The target is a putative bacterial toxin-antitoxin system toxin component of the PIN family.

Target sequence: MISAVLDTNVLASGTVSSYNPPSQILDAWRLGQFELITSEHIINELYRTFQKPYFQNHISADDMISFIDLLQNESTITPITTKVSGVAVHPEDDIILATAVSAKADYLVTGDVRLLQKVGSTFREVKLVNPIDFLKILKQQT

Starting minibinder sequence: DENVRILGHHLYFLLKRRGRDVTLERMKEVARHMLAGVERAGSTERPAVHRVVRRAMKKFGLDMRDVPTVTQAVLVFLPRMARREARERRRQ

Predicted complex (target, then binder):
Amino acid sequence: MISAVLDTNVLASGTVSSYNPPSQILDAWRLGQFELITSEHIINELYRTFQKPYFQNHISADDMISFIDLLQNESTITPITTKVSGVAVHPEDDIILATAVSAKADYLVTGDVRLLQKVGSTFREVKLVNPIDFLKILKQQT
Amino acid sequence: DENVRILGHHLYFLLKRRGRDVTLERMKEVARHMLAGVERAGSTERPAVHRVVRRAMKKFGLDMRDVPTVTQAVLVFLPRMARREARERRRQ
């Protein structure tokens, strides 16, 4: 089974009721099409991201709490056992990379063009892909 | 019940994303009914789960076009539920 770490913005955007690639990726997870891997760091960052005005205006507090609860109970939560420093543009992205490497995830899914440009398509055997390409990958595994 | 809560959240997000008019509390009630039905059926195989899901969705007036999707979501949930229960036993 394909395994993937979703960056925080993919997770947050996927909770907004819209027809976009992040929400389709979360539906694929709910239907068992890939293993979702995360870390306590990503979950904590997600909680902070939900405090931003955009998400406060698009997602109810109950939906935010419910989604975080689902991640904690239904995803694979990995300890971060590998140090990653100075690789990404922002230190928070180093920790997302560390999550993916620590869990030996197949993919890290991110819409952040700067991260993709700086790191490239592969980091320590983890493949970095945007959400649209990840959906294509999921469709091909049938 | 933790299993009811978690399944209810999954059904809620899955159906809300598909544009259905659902609430979290209603989906928890649906989840309770489905889990009780699976237990009574004594099987976690697709035909038994499909029948339980179909009956529950009809009872609660949900859109029957979603039966295949909800059936798959329950089929994915049941082994995850078993793993969570095994982890909880080890901690006790």

Every structure and outcome here is computed, not measured, with each effect judged by comparing predicted interfaces.

## Variant 1: position 13

The first swap is phenylalanine 13 to tyrosine, in the binder's first helix. The original ring lies against the target's Arg30, Asp63, Ser66, Phe67 and Leu70.

Computed binding is about level with the parent, meaning the best design so far, and the swap is not kept. Tyr13 still meets Arg30 and Ser66 and hydrogen-bonds to the Asp63 backbone, which may offset the hydrophobic contact lost with Phe67 and Leu70.

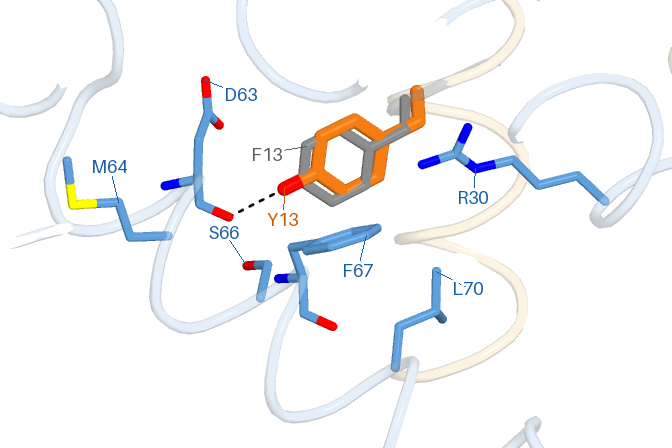
Phenylalanine 13 to tyrosine, with the old side chain gray, the new one orange, and target residues including Arg30, Asp63 and Phe67 blue. Throughout, dashed lines are the polar contacts of just the one model drawn; the text follows the consensus of the predictions, so the two can differ.

## Variant 2: positions 69 and 76

In the binder's fourth helix, threonine 69 to isoleucine accompanies valine 76 to isoleucine. Thr69 only grazes the target's Leu31, while Val76 rests on Leu31 and Gly32.

The variant comes out behind in the prediction and is dropped. It cannot be placed reliably on the target, so no new contacts explain the loss. Crowding near Gly32 is possible, but either swap could be responsible.

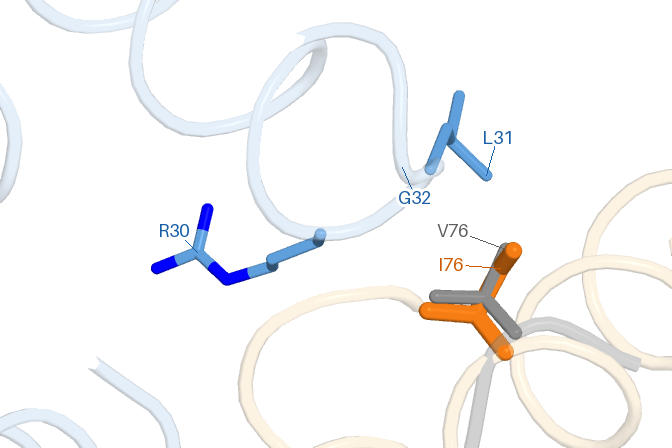
Valine 76 to isoleucine, beside target Arg30, Leu31 and Gly32.

## Variant 3: positions 72 and 76

This variant combines glutamine 72 to isoleucine with valine 76 to tyrosine. Both original residues touch the target's Leu31, and Val76 also reaches Gly32.

The pair is predicted to weaken binding, so the parent stays. Again the binder's placement is uncertain. A tyrosine ring may be too bulky for the space valine fills, though its effect cannot be separated from that of Ile72.

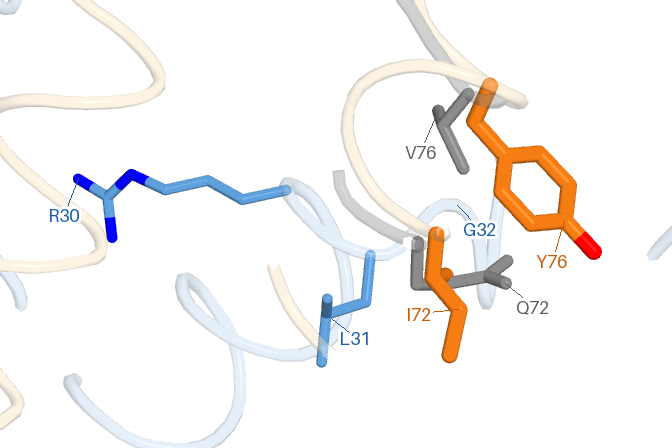
Glutamine 72 to isoleucine and valine 76 to tyrosine, near target Leu31 and Gly32.

## Variant 4: position 16

Lysine 16 to asparagine shortens and neutralizes a first-helix residue that forms a salt bridge with the target's Asp63.

Predicted binding hardly moves, and the parent is retained. Asn16 just brushes target Ser17, and binder His10 loses its hydrogen bond to target Glu74. The bridge seems to add little, as is common when water competes for surface charges.

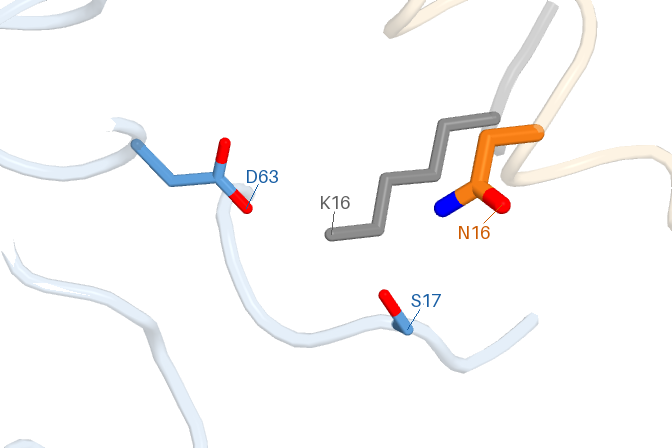
Lysine 16 to asparagine, with target Ser17 and Asp63.

## Variant 5: position 13

Phenylalanine 13 to histidine puts a smaller, more polar ring where the parent contacts target Arg30, Asp63, Ser66, Phe67 and Leu70.

The two designs come out roughly even in the prediction, and Phe13 stays. His13 keeps only Arg30. Binder His9 also leaves target Leu70 and binder Lys16 loses its salt bridge, but the binder's Leu14 and Arg17 settle against target Asp27, perhaps compensating.

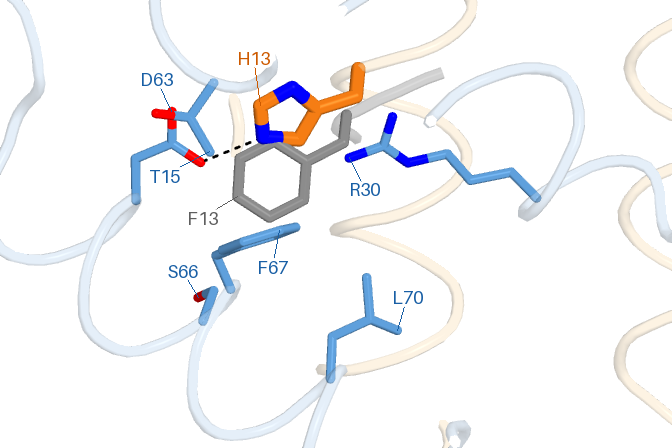
Phenylalanine 13 to histidine, among target Arg30, Asp63, Phe67 and Leu70.

## Variant 6: positions 2 and 5

Near the binder's amino terminus, glutamate 2 to tyrosine joins arginine 5 to tyrosine. Glu2 skims the target's Asn73, and Arg5 forms a salt bridge with its Asp69.

Computed binding is essentially unchanged, and neither swap is adopted. Tyr2 lies against Asn73 and Tyr5 against Asp69, each making a hydrogen bond. These contacts may balance the loss of the salt bridge and of the bond from binder His10 to target Glu74.

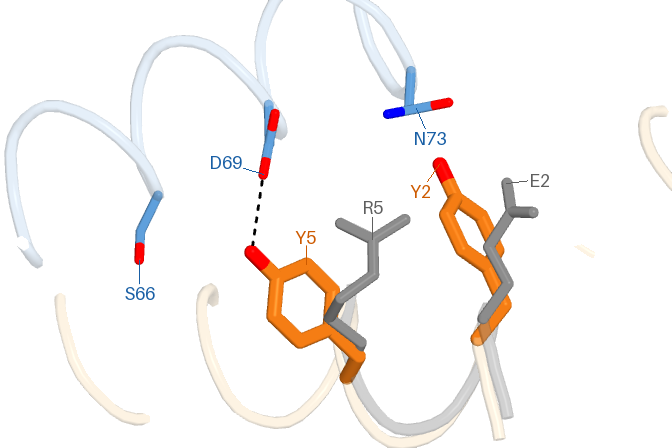
Glutamate 2 to tyrosine and arginine 5 to tyrosine, facing target Asp69 and Asn73.

## Variant 7: position 6

Isoleucine 6 to leucine moves a branch in a first-helix side chain that sits against the target's Asn73 and Glu74.

The variant comes out far ahead in the prediction and becomes the parent. Leu6 keeps only Asn73, while binder His9 gains packing and a hydrogen bond with target Asp69, giving up its bond to Ser66. Leucine suits a helix better than beta-branched isoleucine and may let this one seat more comfortably. The contacts alone do not explain so large a gain.

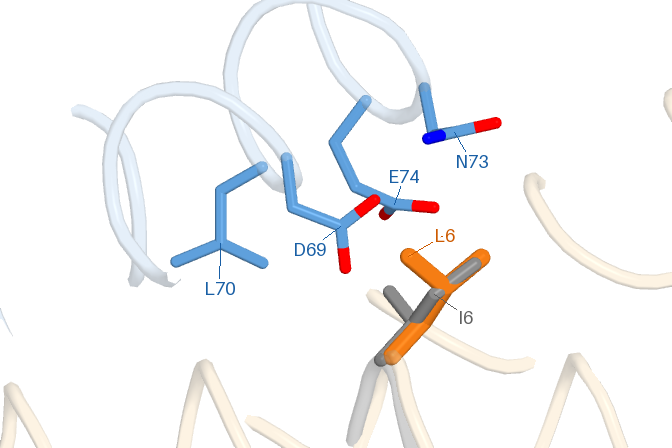
Isoleucine 6 to leucine, with target Asp69, Leu70, Asn73 and Glu74.

## Variant 8: positions 10 and 17

Histidine 10 to glutamine is paired with arginine 17 to glutamine, both in the first helix. His10 touches target Leu70 and hydrogen-bonds to Glu74. Arg17 contacts target Gly14, Tyr19 and Ser23 and forms a salt bridge with Asp27, but lies close to the target's positive Arg30.

Computed binding goes up sharply, and both swaps carry forward. Gln10 rests on Leu70, and Gln17 on Ser23 and Asp27. Binder Arg18 takes over the bridge to Asp27, and Leu24 in the second helix reaches target Asp62. Relieving charge repulsion while preserving a bridge may help, although neither swap can be credited alone.

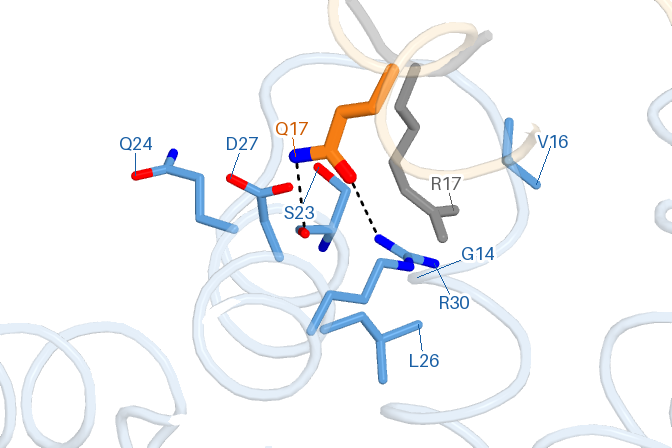
Arginine 17 to glutamine, near target Ser23, Asp27 and Arg30.

## Variant 9: positions 5 and 72

The swaps are arginine 5 to glutamine and glutamine 72 to methionine. Arg5 pairs with the target's Asp69, while Gln72 leans on target Leu31 and hydrogen-bonds to its backbone.

Together they are predicted to weaken binding greatly, and both are discarded. No dependable arrangement of the complex emerges. Glutamine cannot form a salt bridge and methionine's side chain cannot donate a hydrogen bond, so either loss could contribute.

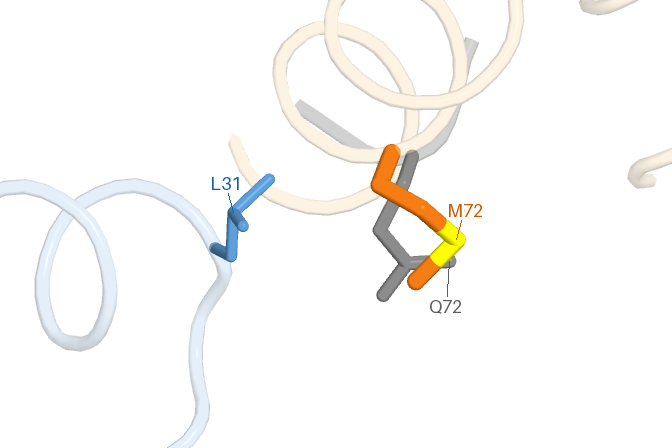
Glutamine 72 to methionine, beside target Leu31.

## Variant 10: position 84

Arginine 84 to valine changes a fourth-helix residue that forms a salt bridge with the target's Glu74.

This variant falls far behind in the prediction, so Arg84 stays. Val84 finds no lasting partner, and distant contacts also lapse: binder Leu14 with target Arg30, and binder Leu24 with target Asp62. Because the swap is made alone, it points to the long, charged arginine as a likely anchor for the wider interface.

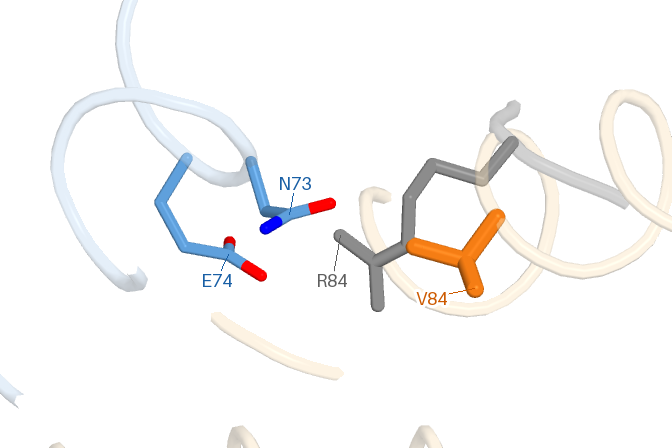
Arginine 84 to valine, with target Asn73 and Glu74.

## Variant 11: position 2

Glutamate 2 to lysine reverses the charge of a binder residue that has no consistent target contact in the parent.

The swap is predicted to strengthen binding and enters the parent. Lys2 hydrogen-bonds to target Asn73, although binder Arg80 loses its salt bridge to target Glu74. Beyond the new bond, a positive charge probably suits a target surface bearing Asp69 and Glu74 better than a negative one does.

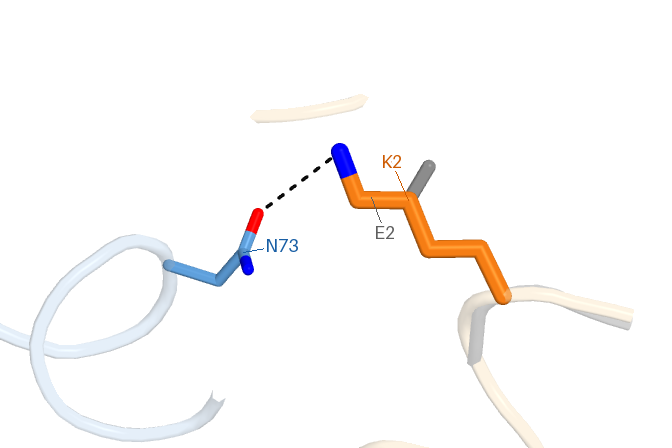
Glutamate 2 to lysine, next to target Asn73.

## Variant 12: position 17

Glutamine 17 to glycine removes a binder side chain that lies on target Ser23 and hydrogen-bonds to its backbone and to target Arg30.

Computed binding holds about steady, and the parent keeps Gln17. The glycine backbone bonds to target Ser18, and binder Gln10 picks up Arg30. These gains may make up for binder Leu14 leaving target Leu31 and binder Arg18 losing target Asp27.

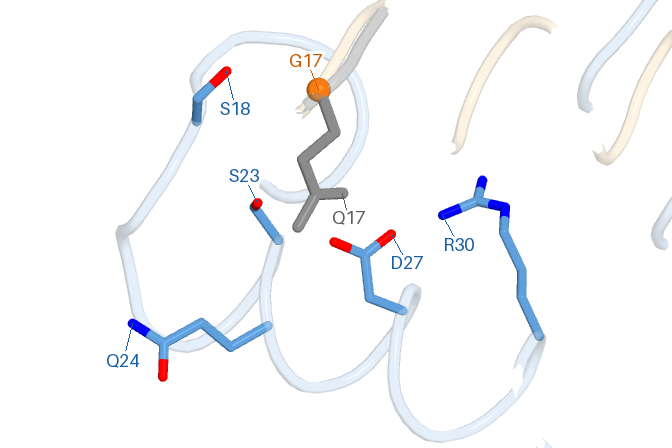
Glutamine 17 to glycine, with target Ser18, Ser23, Asp27 and Arg30.

## Variant 13: positions 72 and 80

Glutamine 72 to arginine comes with arginine 80 to alanine, both in the fourth helix. Gln72 holds target Leu31 through packing and a backbone hydrogen bond, whereas Arg80 now only grazes target Trp29 and Glu74.

Computed binding goes down, and the pair is set aside. Arg72 makes no stable contact, Ala80 meets target Gly32, and the binder shifts. Its Lys2, Arg5 and Leu6 trade their contacts with Asn73 and Asp69 for Glu74. Changes on one helix thus appear able to pull another out of register.

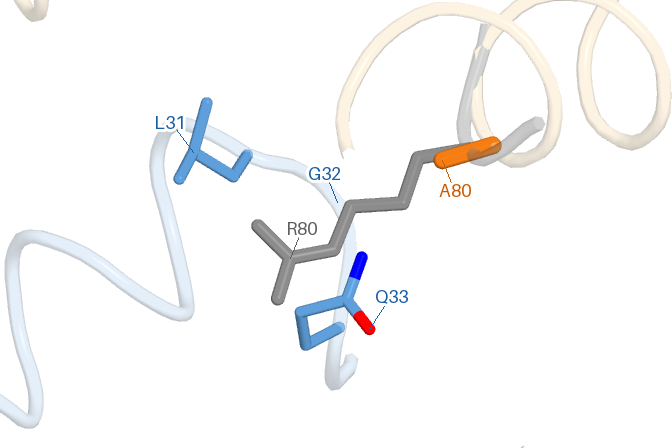
Arginine 80 to alanine near target Leu31, Gly32 and Gln33, with the parent laid onto the variant's pose.

## Variant 14: positions 5 and 14

Here arginine 5 to asparagine is combined with leucine 14 to tryptophan. Arg5 bridges to the target's Asp69, and Leu14 nestles against its Arg30 and Leu31.

The prediction puts this variant far behind, leaving the parent in place. The modelled complex is too uncertain to read. Tryptophan may overfill the space at Leu31, asparagine may be unable to hold Asp69, or both.

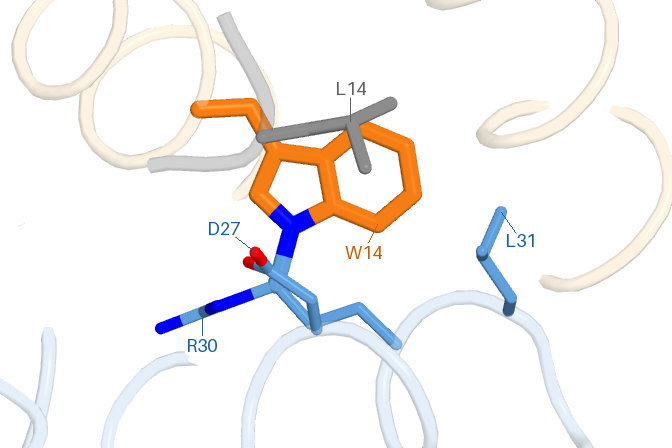
Leucine 14 to tryptophan, beside target Asp27, Arg30 and Leu31.

## Variant 15: positions 16 and 17

Two binder neighbors change together, lysine 16 to tyrosine and glutamine 17 to serine. Lys16 pairs with target Asp63, and Gln17 hydrogen-bonds to target Ser23 and Arg30.

The combination is predicted to weaken binding and is not kept. Tyr16 only skims target Thr15 and Ser18. Ser17 bonds to target Ser18 and Asp27, while binder Arg18 exchanges its Asp27 salt bridge for a backbone bond to target Tyr19. Each bridge was dispensable in an earlier variant, so the cost may lie in losing them together or in accommodating tyrosine.

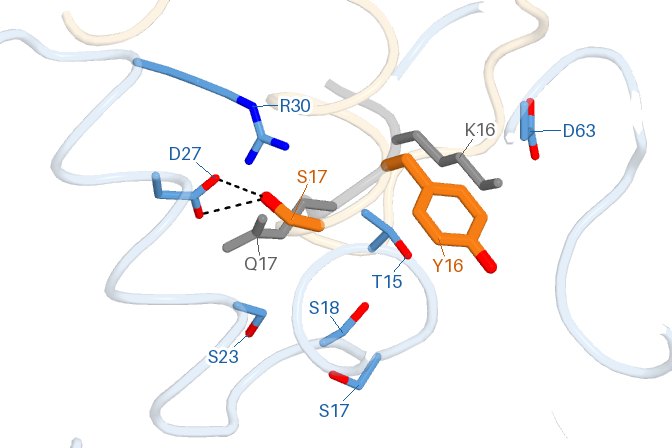
Lysine 16 to tyrosine and glutamine 17 to serine, with target Ser18, Asp27 and Asp63.

## Variant 16: positions 9 and 72

Histidine 9 to serine is tried with glutamine 72 to leucine. His9 lies across target Ser66, Asp69 and Leu70, hydrogen-bonding to the serine and aspartate. Gln72 touches target Leu31 and bonds to its backbone.

The prediction is close to a tie, and the parent stands. Ser9 keeps Leu70 and Leu72 keeps Leu31, without the hydrogen bonds. New bonds from binder Gln10 to target Arg30 and from binder Arg80 to the target's Trp29 backbone may compensate.

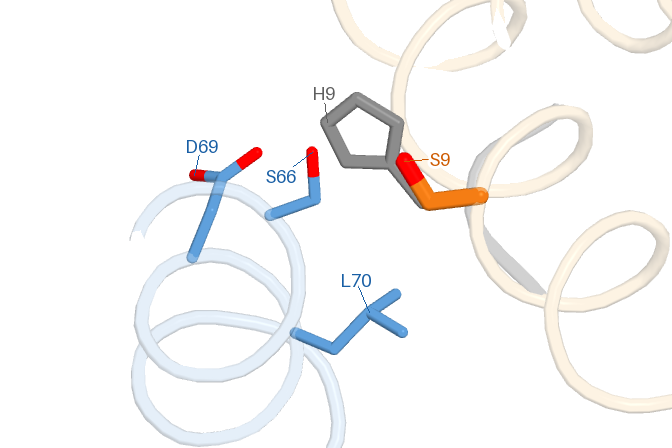
Histidine 9 to serine, facing target Ser66, Asp69 and Leu70.

## Variant 17: positions 2 and 76

Lysine 2 to leucine accompanies valine 76 to glutamate. Lys2 hydrogen-bonds to the target's Asn73, and Val76 covers its Leu31 and Gly32.

Computed binding goes down steeply, and neither swap is retained. The binder has no well-defined position on the target. Pressing a charge against Leu31 is plausibly costly, but leucine also lacks lysine's hydrogen-bonding group, so the cause remains unresolved.

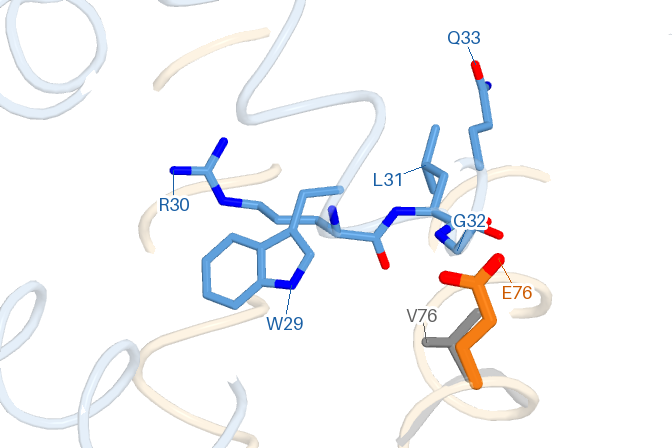
Valine 76 to glutamate near target Leu31 and Gly32, with the variant laid onto the parent's pose.

## Variant 18: positions 9 and 17

This variant joins histidine 9 to asparagine with glutamine 17 to arginine. His9 spans target Ser66, Asp69 and Leu70, while Gln17 bonds to target Ser23 and Arg30.

It comes out ahead in the prediction, and both swaps are kept. Asn9 touches Ser66 and Leu70 and hydrogen-bonds to Asp69. Arg17 lies along target Gln24 and Asp27, joining binder Arg18 in bridging to Asp27. Arginine left this position in variant 8, but now seems to avoid the repulsion from Arg30. Its value may depend on its surroundings, though Asn9 could also account for the gain.

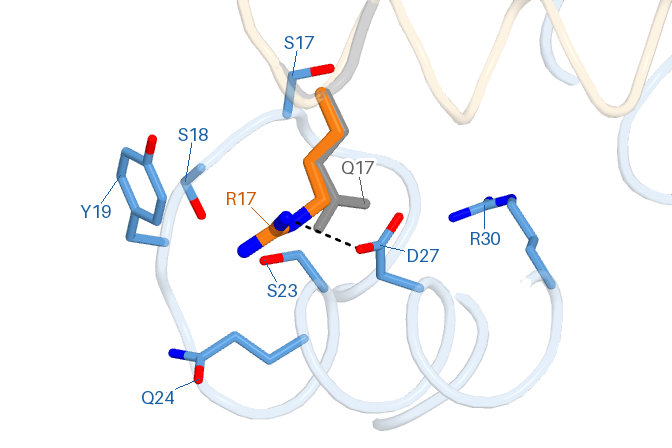
Glutamine 17 to arginine, with target Gln24, Asp27 and Arg30.

## What the predictions favor

Variant 18 is the best design overall, far ahead of the start in the prediction and with a confidently modelled interface. It differs from the start by Lys2, Leu6, Asn9 and Gln10.

Final sequence: DKNVRLLGNQLYFLLKRRGRDVTLERMKEVARHMLAGVERAGSTERPAVHRVVRRAMKKFGLDMRDVPTVTQAVLVFLPRMARREARERRRQ

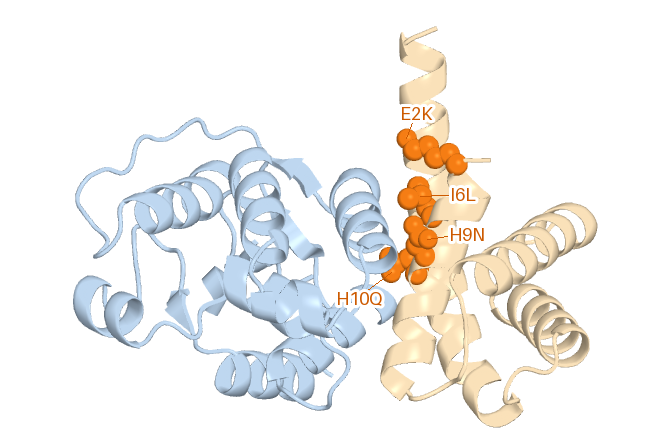
The whole final complex, with the target pale blue, the binder pale orange, and side chains that differ from the start as orange spheres.

The predictions favor a binder whose first and fourth helices bring positive charges to the target's acidic residues. Single swaps give the clearest support to binder Arg84 opposite target Glu74, and to Lys2 and Leu6 beside target Asn73. Paired swaps suggest a long side chain at position 5 to reach target Asp69, neutral amides at 9 and 10 over target Leu70, and arginine at 17 provided it meets target Asp27 clear of Arg30.

Around the target's Leu31 and Gly32, the favored designs keep the modest hydrophobic side chains of binder Leu14 and Val76, with glutamine or possibly leucine at 72. Positions 13 and 16 are more forgiving than their contacts suggest, accepting other rings and asparagine, respectively.

The predictions argue most directly against removing Arg84. They also disfavor short neutral residues at 5, added bulk at 14 or 76, and charge at 72 or 76, although each of those warnings rests on swaps made in pairs.